Designing a minibinder against PAI 1

The starting design is a 69-residue, three-helix minibinder set against protease synthase and sporulation negative regulatory protein PAI 1, from Bacteroidota.

Target sequence: MIVSFPHIETKQQITLLCEMASVIWKEAYRDLLSPAQIAYMLDLFFNPSVVDNQISEEHYVYHFITADGITAGFFGVQPRLKENSLFLSKIYLLQKFRGKGLFGQAMHKIIGIARENGLPVIRLQVNKNNTVAINAYIRSGFYIAGSDVFDIGSGYVMDDYIMEYVISR

Starting binder: DEDEELLRAFKRFLKRLASSRESARERLQAAVSEFQSLYSRMRSSSSKRRLASQLQHFFDNFFEQLTAQ

In silico complex, binder last:
């Protein structure tokens, strides 16, 4: 399987990203949200104007994930210069491309992006109950660096894990 | 200010949902419903974008579970 990660830069690529997000969301949520709710959320999050603004104003970097010339999904990361880190925002795969090692190859690419940009740490937040993702991140070399504590009005609860990957060399 | 209080309230609400025993359908429905209610009450476009970002992170995080398999 030949895997590549085309950089999403052009308006045509942004449109394709939004179309891919639509397919992925419909697969995942058709039995959990109404069609109208799914359309509302897609317009809110994956409208070409919204994505274009993320890239231009919020410094997001998006890449497709391709397998044997077929677009399988995408990921989004965000350089955060104040934190001297690369934030891993999202990683999406079509259902038929899951369980084929593409998640791990995308992680390797993301590590390369951090290195190329001189960012010594990749950081993410993951719900502590998302054991599948946590284990996959650990397998990729991430560790749990801490947890966020969040006020729920009657006290505090341990929130998401903060996971980090330290770029060596 | 009022928008900041709504943003904190929504973040608190989403964290409570993520830890709840409710079904996936119930949690996702509640997140969308609460978002729509708060979104309509917000005054600044910057705060509205921030509220939308909180919801997007909630869905992105939920989605990672599926992708990481």

The binder's first helix brings basic side chains to the target's Phe150, Ile152, Asp159 and Asp160. Its second lies along the target's Leu32, Tyr40, Met41 and Leu44. Its third runs past the target's Trp25, Tyr29, Lys90 and Tyr92 and ends near Phe103 and Val132. All structures and effects on binding here are a model's presumably reasonable guesses, not measurements. Substitutions are always in the binder, and each step builds on the running best, initially the starting design.

In step 1, the binder bearing p.Phe59Lys and p.Asn61Phe is predicted to stick to the target far worse than the running best. No reliable placement emerges. Binder Phe59 normally nestles among the target's Trp25, Tyr29, Leu33 and Met41, while binder Asn61 hydrogen-bonds to target Asn127 and Asn130. A charge in a greasy pocket and a ring at a polar site could each be costly.

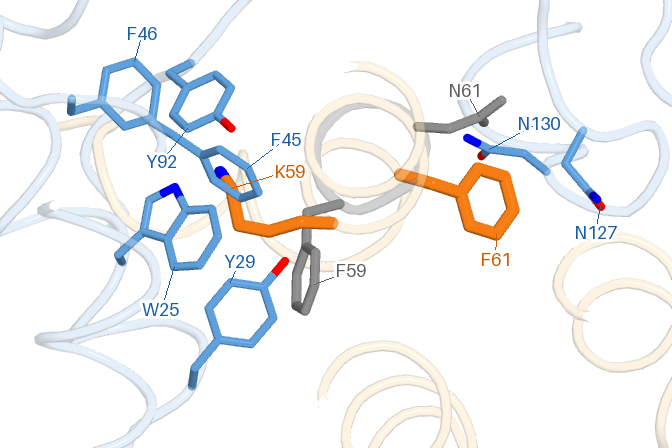
Substitutions p.Phe59Lys and p.Asn61Phe laid onto the earlier pose near target Trp25, Tyr29 and Asn127, with old side chains gray, new ones orange and target residues blue. Dashes in these pictures mark polar contacts in a single prediction; only those that persist from model to model count as bonds in the text.

What happens to predicted binding with p.His57Tyr and p.Phe59Trp, in step 2, is that it goes down. Binder Tyr57 keeps the histidine's contact with target Gln125 and adds a hydrogen bond to target Asp160. Binder Trp59 fills the same pocket as before and hydrogen-bonds to target Tyr29. Elsewhere, though, binder Arg16 loses its bond to the target's Ile152 backbone, and binder Asp60 stops packing against target Tyr92. The bulkier indole may be nudging its neighbors.

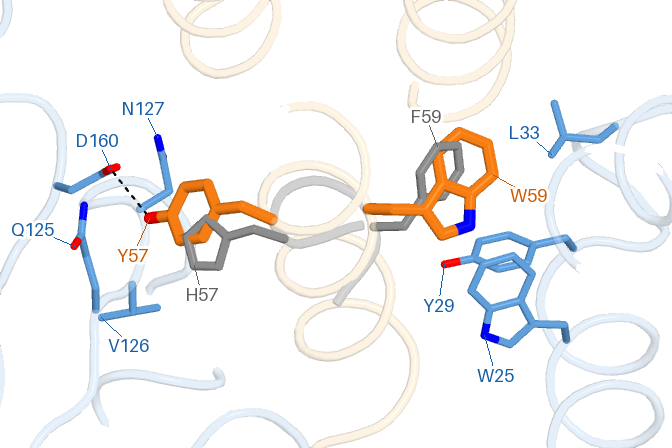
Substitutions p.Phe59Trp and p.His57Tyr, with target Trp25, Tyr29, Gln125 and Asp160.

With p.Phe59Tyr, p.Asp60Val and p.Thr67Ile in place for step 3, the binder roughly matches the running best in predicted binding. Binder Tyr59 keeps the phenylalanine's partners. Binder Val60 still touches target Lys90 and Tyr92, but without the aspartate's salt bridge and hydrogen bond. Binder Ile67 gives up a bond to the target's Ile91 backbone and reaches target Arg98 and Phe103. Extra packing may offset the polar losses. The starting design stays.

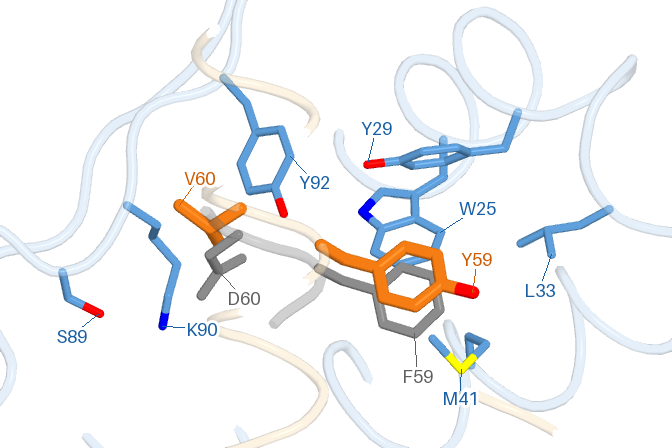
Substitutions p.Phe59Tyr and p.Asp60Val, with target Trp25, Tyr29, Lys90 and Tyr92.

Carrying p.Phe59Pro, p.Asn61Ala and p.Phe62Val in step 4, the binder forms a predicted interaction far weaker than that of the running best. The model cannot position it with confidence. The rings of binder Phe59 and Phe62, both against target Tyr29, are gone, as is the amide facing target Asn127. Proline is a natural suspect, since it also tends to break a helix.

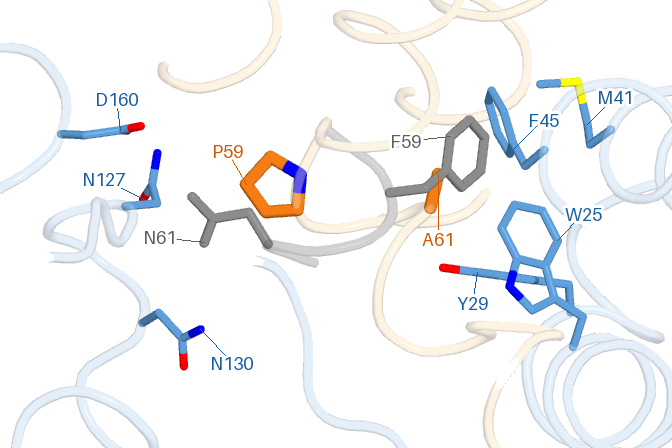
Substitutions p.Phe59Pro and p.Asn61Ala laid onto the earlier pose, near target Trp25, Tyr29 and Asn127.

According to the prediction, step 5's p.Arg12Phe and p.Ala68Phe make the binder better at holding the target. Binder Phe68 keeps the alanine's contacts with target Phe103, Val132 and Ala133 and extends to Ala136 and Tyr137, apparently filling spare room in a hydrophobic patch. Binder Phe12 retains only target Phe150, losing Asp151 and Ile152, while binder Lys11 and Lys15 gain salt bridges to target Asp148. Both substitutions go into the new running best.

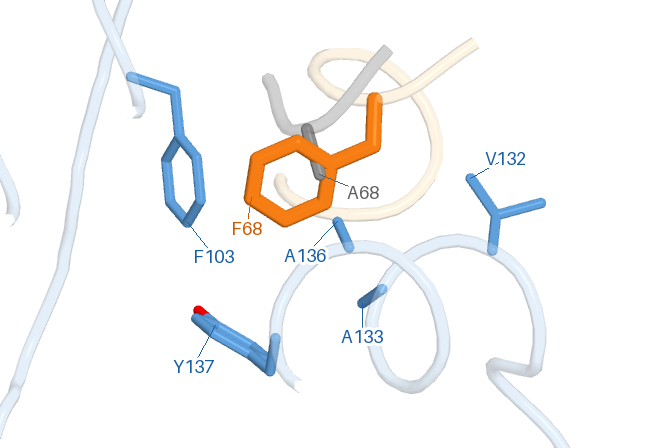
Substitution p.Ala68Phe, with target Phe103, Val132, Ala133, Ala136 and Tyr137.

Predicted affinity after p.Lys15Tyr, p.Val32Arg and p.Phe62Asp in step 6: sharply reduced. There is no trustworthy complex to inspect. Binder Lys15 had been pairing with target Asp148 and Asp160, binder Val32 resting on target Met41, and binder Phe62 on target Tyr29 and Leu32. Removing a complementary charge while putting charges on nonpolar surfaces plausibly hurts in several ways.

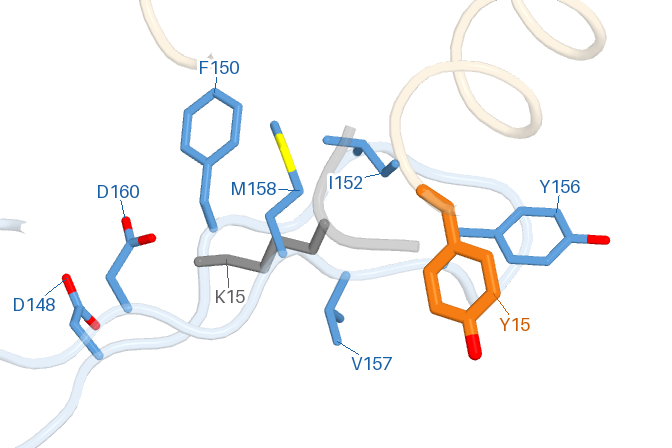
Substitution p.Lys15Tyr, with target Asp148, Phe150 and Asp160.

In step 7, the binder bearing p.Phe12Arg, p.His57Tyr and p.Thr67Gln is expected to stick better than the running best. The restored binder Arg12 touches target Ile152 as well as Phe150. Binder Tyr57 adds hydrogen bonds to the target's Asp160 and Asn127 backbone. Binder Thr67 had been only grazing the target, whereas the longer Gln67 hydrogen-bonds to the backbone of target Ile91 and Leu93 and lies against Arg98. An amide suits such exposed backbone groups because it both donates and accepts hydrogen bonds.

All three carry forward, with no way to divide the credit. Tyr57's presence here does suggest that tryptophan was the trouble in step 2, although the backgrounds differ.

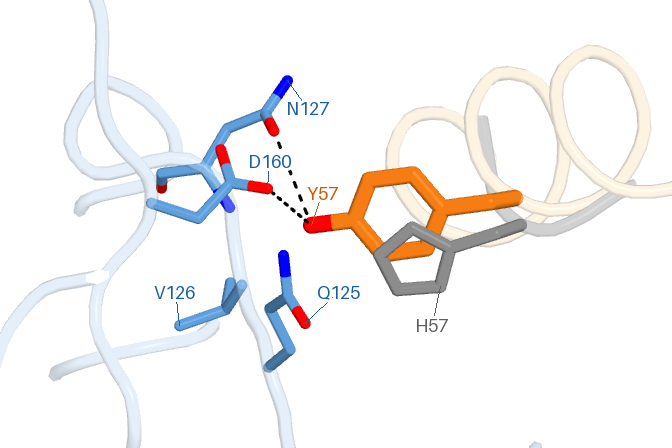
Substitution p.His57Tyr, with target Gln125, Asn127 and Asp160.

Step 8 brings p.Arg21Ile and p.Gln29Arg, and predicted binding goes down steeply. The binder's placement becomes uncertain. Binder Gln29 had been hydrogen-bonding to the target's Leu32 backbone, while binder Arg21 sits in a loop with no consistent target partner. The old contacts do little to explain so large a drop.

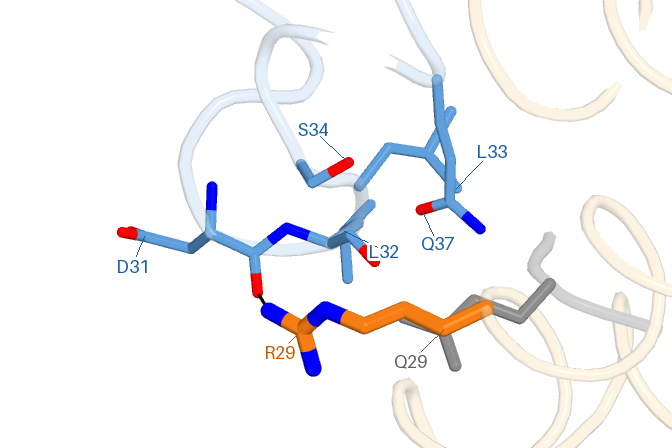
Substitution p.Gln29Arg, with target Asp31, Leu32, Leu33 and Gln37.

With p.Lys11His, p.Gln29Arg and p.Phe58Ala in place for step 9, the binder is predicted to underperform the running best. Binder Arg29 preserves the bond to the target's Leu32 backbone and also touches Leu33, so arginine can fit here. Binder His11 moves from target Phe150 to Met158, binder Arg12 also leaves Phe150, and binder Lys15 loses target Asp160. The first helix seems to loosen. Binder position 58 has no lasting target contact either way, though losing its ring could affect the binder's fold.

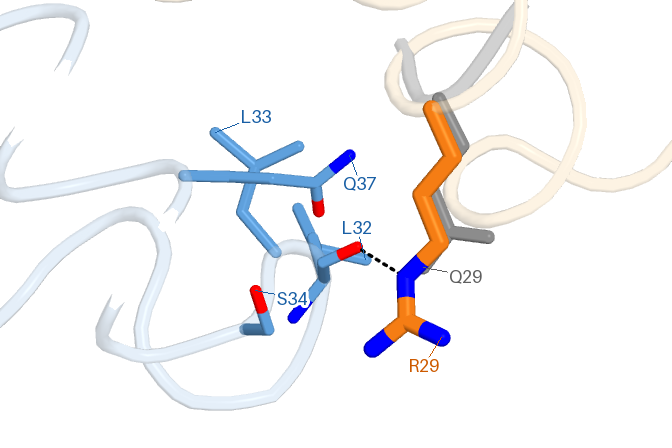
Substitution p.Gln29Arg, with target Leu32, Leu33, Ser34 and Gln37.

Carrying p.Lys11His, p.Arg21Ile and p.Gln36Leu in step 10, the binder forms a much weaker computed interaction than the running best. Binder Leu36 rests on target Tyr40 as the glutamine did. Binder His11 lacks a stable partner, binder Arg12 leaves target Ile152, and binder Lys15 again loses target Asp160. Binder Ile21 stays off the interface, yet both variants containing it fall a long way, so it may disturb the loop that positions the first helix.

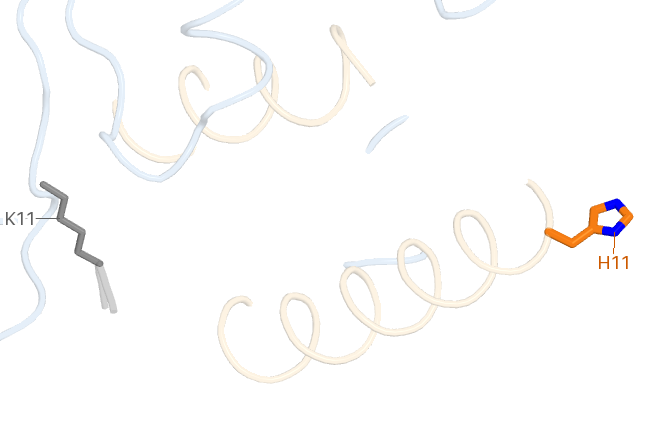
Substitution p.Lys11His, with the old binder laid onto the new pose and no target residue near enough to draw.

According to the prediction, step 11's p.Arg25Lys and p.Tyr39Phe leave the binder about as good at holding the target. Binder Lys25 still lies on target Leu32 but drops the arginine's hydrogen bond to the target's Asp31 backbone, which therefore looks dispensable. Binder position 39 only skims target Tyr40 with either ring. Neither substitution is kept.

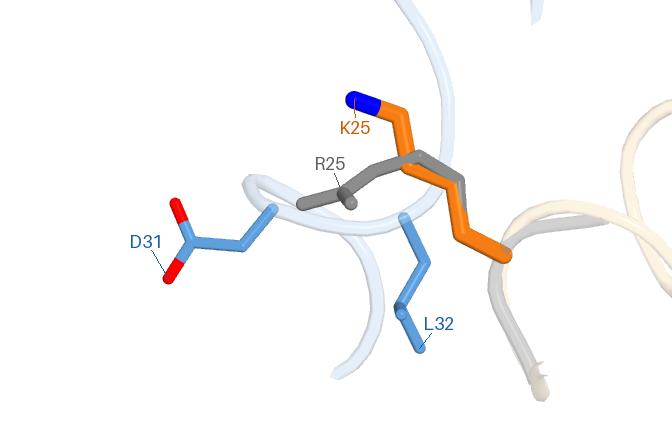
Substitution p.Arg25Lys, with target Asp31 and Leu32.

Predicted affinity after p.Tyr57Lys and p.Asp60Ser in step 12: greatly reduced. The binder shifts on the target. Binder Lys57 bonds to target Gln125 and Asp148, abandoning Asn127 and Asp160, and binder Ser60 leaves target Lys90 and Tyr92 for Phe45. Binder Lys11 and Arg12 come off target Phe150 as binder Phe10 moves in. The new salt bridge to Asp148 apparently cannot make up for the rearrangement.

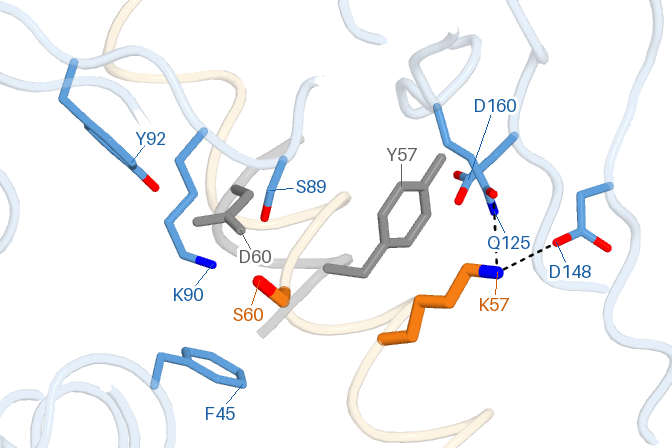
Substitutions p.Tyr57Lys and p.Asp60Ser, with target Phe45, Lys90, Gln125 and Asp148.

In step 13, the binder bearing p.Tyr57His, p.Gln67Asn and p.Phe68Ala is predicted to stick far worse than the running best. Binder His57 retains only target Gln125. The shorter binder Asn67 bonds to the target's Ile91 backbone and Arg98 but no longer to Leu93. Binder Ala68 touches just target Val132, leaving most of the hydrophobic patch bare. All three side chains shrink, and the lost reach probably explains the result.

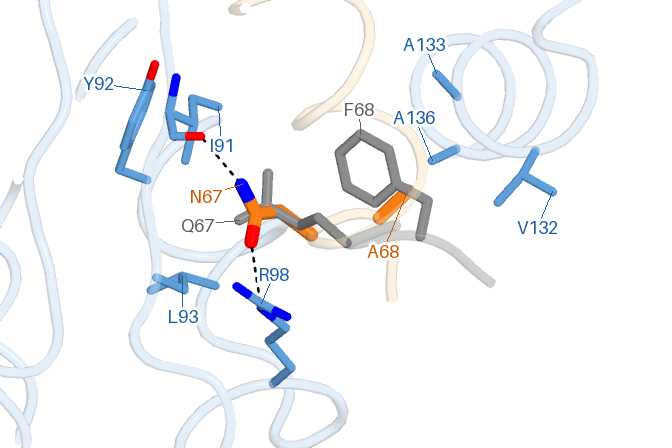
Substitutions p.Gln67Asn and p.Phe68Ala, with target Ile91, Leu93, Arg98 and Val132.

With p.Gln56Arg and p.Glu64Tyr in step 14, predicted binding more or less stays put. Binder Arg56 remains on target Phe45 and adds a hydrogen bond to Ser89, but brings its positive charge close to target Lys90, which loses its salt bridge with binder Asp60. Binder Tyr64 trades the glutamate's bond to target Tyr137 for one to the Ile91 backbone and packs against Tyr92. Gains and losses seem to cancel, and the running best stands.

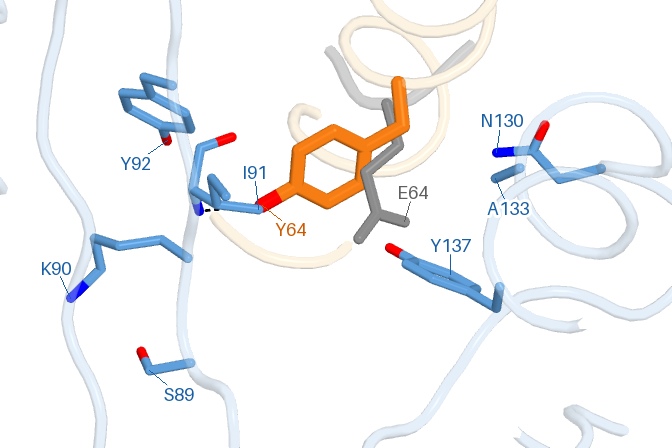
Substitution p.Glu64Tyr, with target Ile91, Tyr92, Ala133 and Tyr137.

With p.Tyr57His, p.Asn61Ser and p.Phe62Val in place for step 15, the binder about matches the running best in the model. Binder His57 has no persistent contact, binder Ser61 gives up the bonds to target Asn127 and Asn130, and binder Val62 merely brushes target Tyr29. New contacts, including binder Arg16 with target Ile152 and binder Phe59 with target Phe45, may compensate. Nothing is carried forward, but this tolerance points toward positions 67 and 68 as the problem in step 13, and toward proline in step 4.

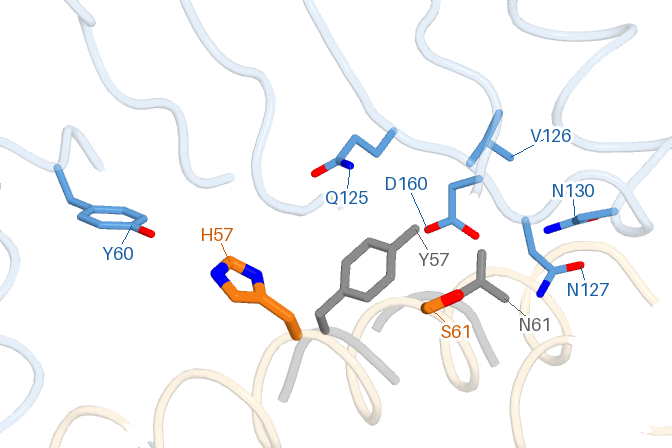
Substitutions p.Tyr57His and p.Asn61Ser, with target Gln125, Asn127, Asn130 and Asp160.

Carrying p.Lys15Phe, p.Tyr39Val and p.Glu64Gly in step 16, the binder forms a weaker predicted interaction than the running best. Binder Phe15 exchanges target Phe150 and the Asp160 salt bridge for contact with Met158, and binder Arg12 also slips off Phe150. Binder Val39 stays peripheral. Binder Gly64 loses target Tyr137 and may make the helix floppier. Either the first helix's weakened hold or the glycine could be responsible.

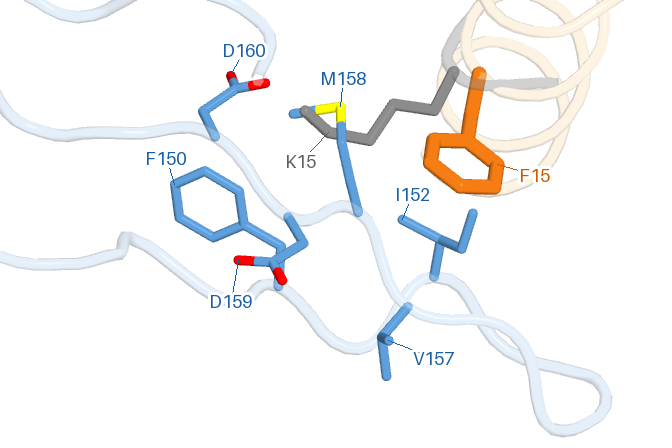
Substitution p.Lys15Phe, with target Phe150, Met158 and Asp160.

According to the prediction, step 17's p.Gln56Tyr, p.Glu64Leu and p.Gln65Ser make the binder hardly better or worse at holding the target. Binder Tyr56 spreads beyond target Phe45 to Trp25, Phe46 and Lys90 and hydrogen-bonds to Tyr92. Meanwhile binder Asp60 loses target Lys90, binder Leu64 loses the bond to target Tyr137, and binder Ser65 only grazes target Asn130. The added packing probably just balances those losses, so these substitutions are set aside.

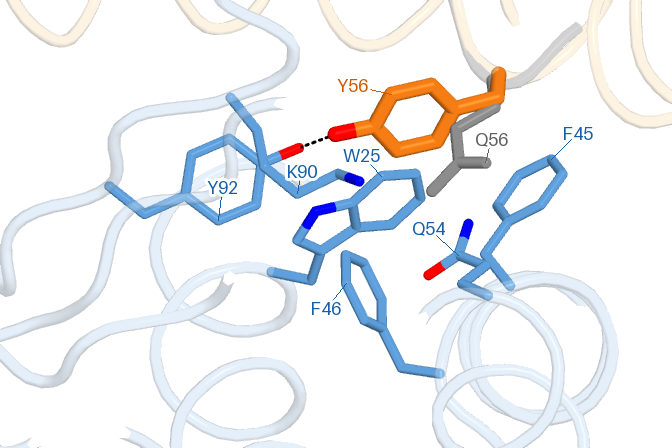
Substitution p.Gln56Tyr, with target Trp25, Phe45, Phe46, Lys90 and Tyr92.

The best design overall comes from step 7 and differs from the start by p.His57Tyr, p.Thr67Gln and p.Ala68Phe. It is predicted to bind better than the start, and its interface is modelled with confidence.

Final binder: DEDEELLRAFKRFLKRLASSRESARERLQAAVSEFQSLYSRMRSSSSKRRLASQLQYFFDNFFEQLQFQ

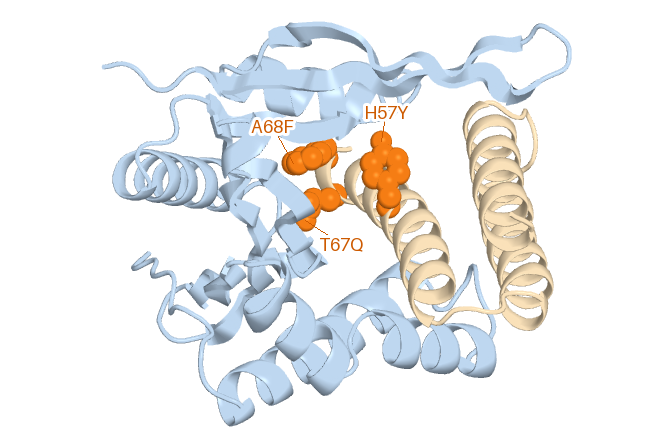
The final complex, with the target pale blue, the binder pale orange and side chains that differ from the start as orange spheres.

The predictions favor a binder anchored by its third helix, though every step combines substitutions, so individual preferences are inferences. They favor phenylalanine or tyrosine at binder position 59, in the target's Trp25 and Tyr29 pocket, and a large hydrophobe such as phenylalanine at 68, between target Phe103 and Tyr137. Glutamine at binder 67 suits the target's Ile91 and Leu93 backbone. Tyrosine at binder 57 complements target Asp160, though histidine can be tolerated. Long basic side chains at binder 11 and 15 suit target Phe150 and its acidic neighbors, and binder 32 and 62 are best kept nonpolar. Binder 25, 39, 56 and 65 appear to allow some variation.

The predictions disfavor lysine, proline and probably tryptophan at binder 59, isoleucine in the loop at 21, lysine at 57 together with serine at 60, and shortening 67 and 68 together. A new contact appears to be worth little if the binder has to surrender its existing hold to make it.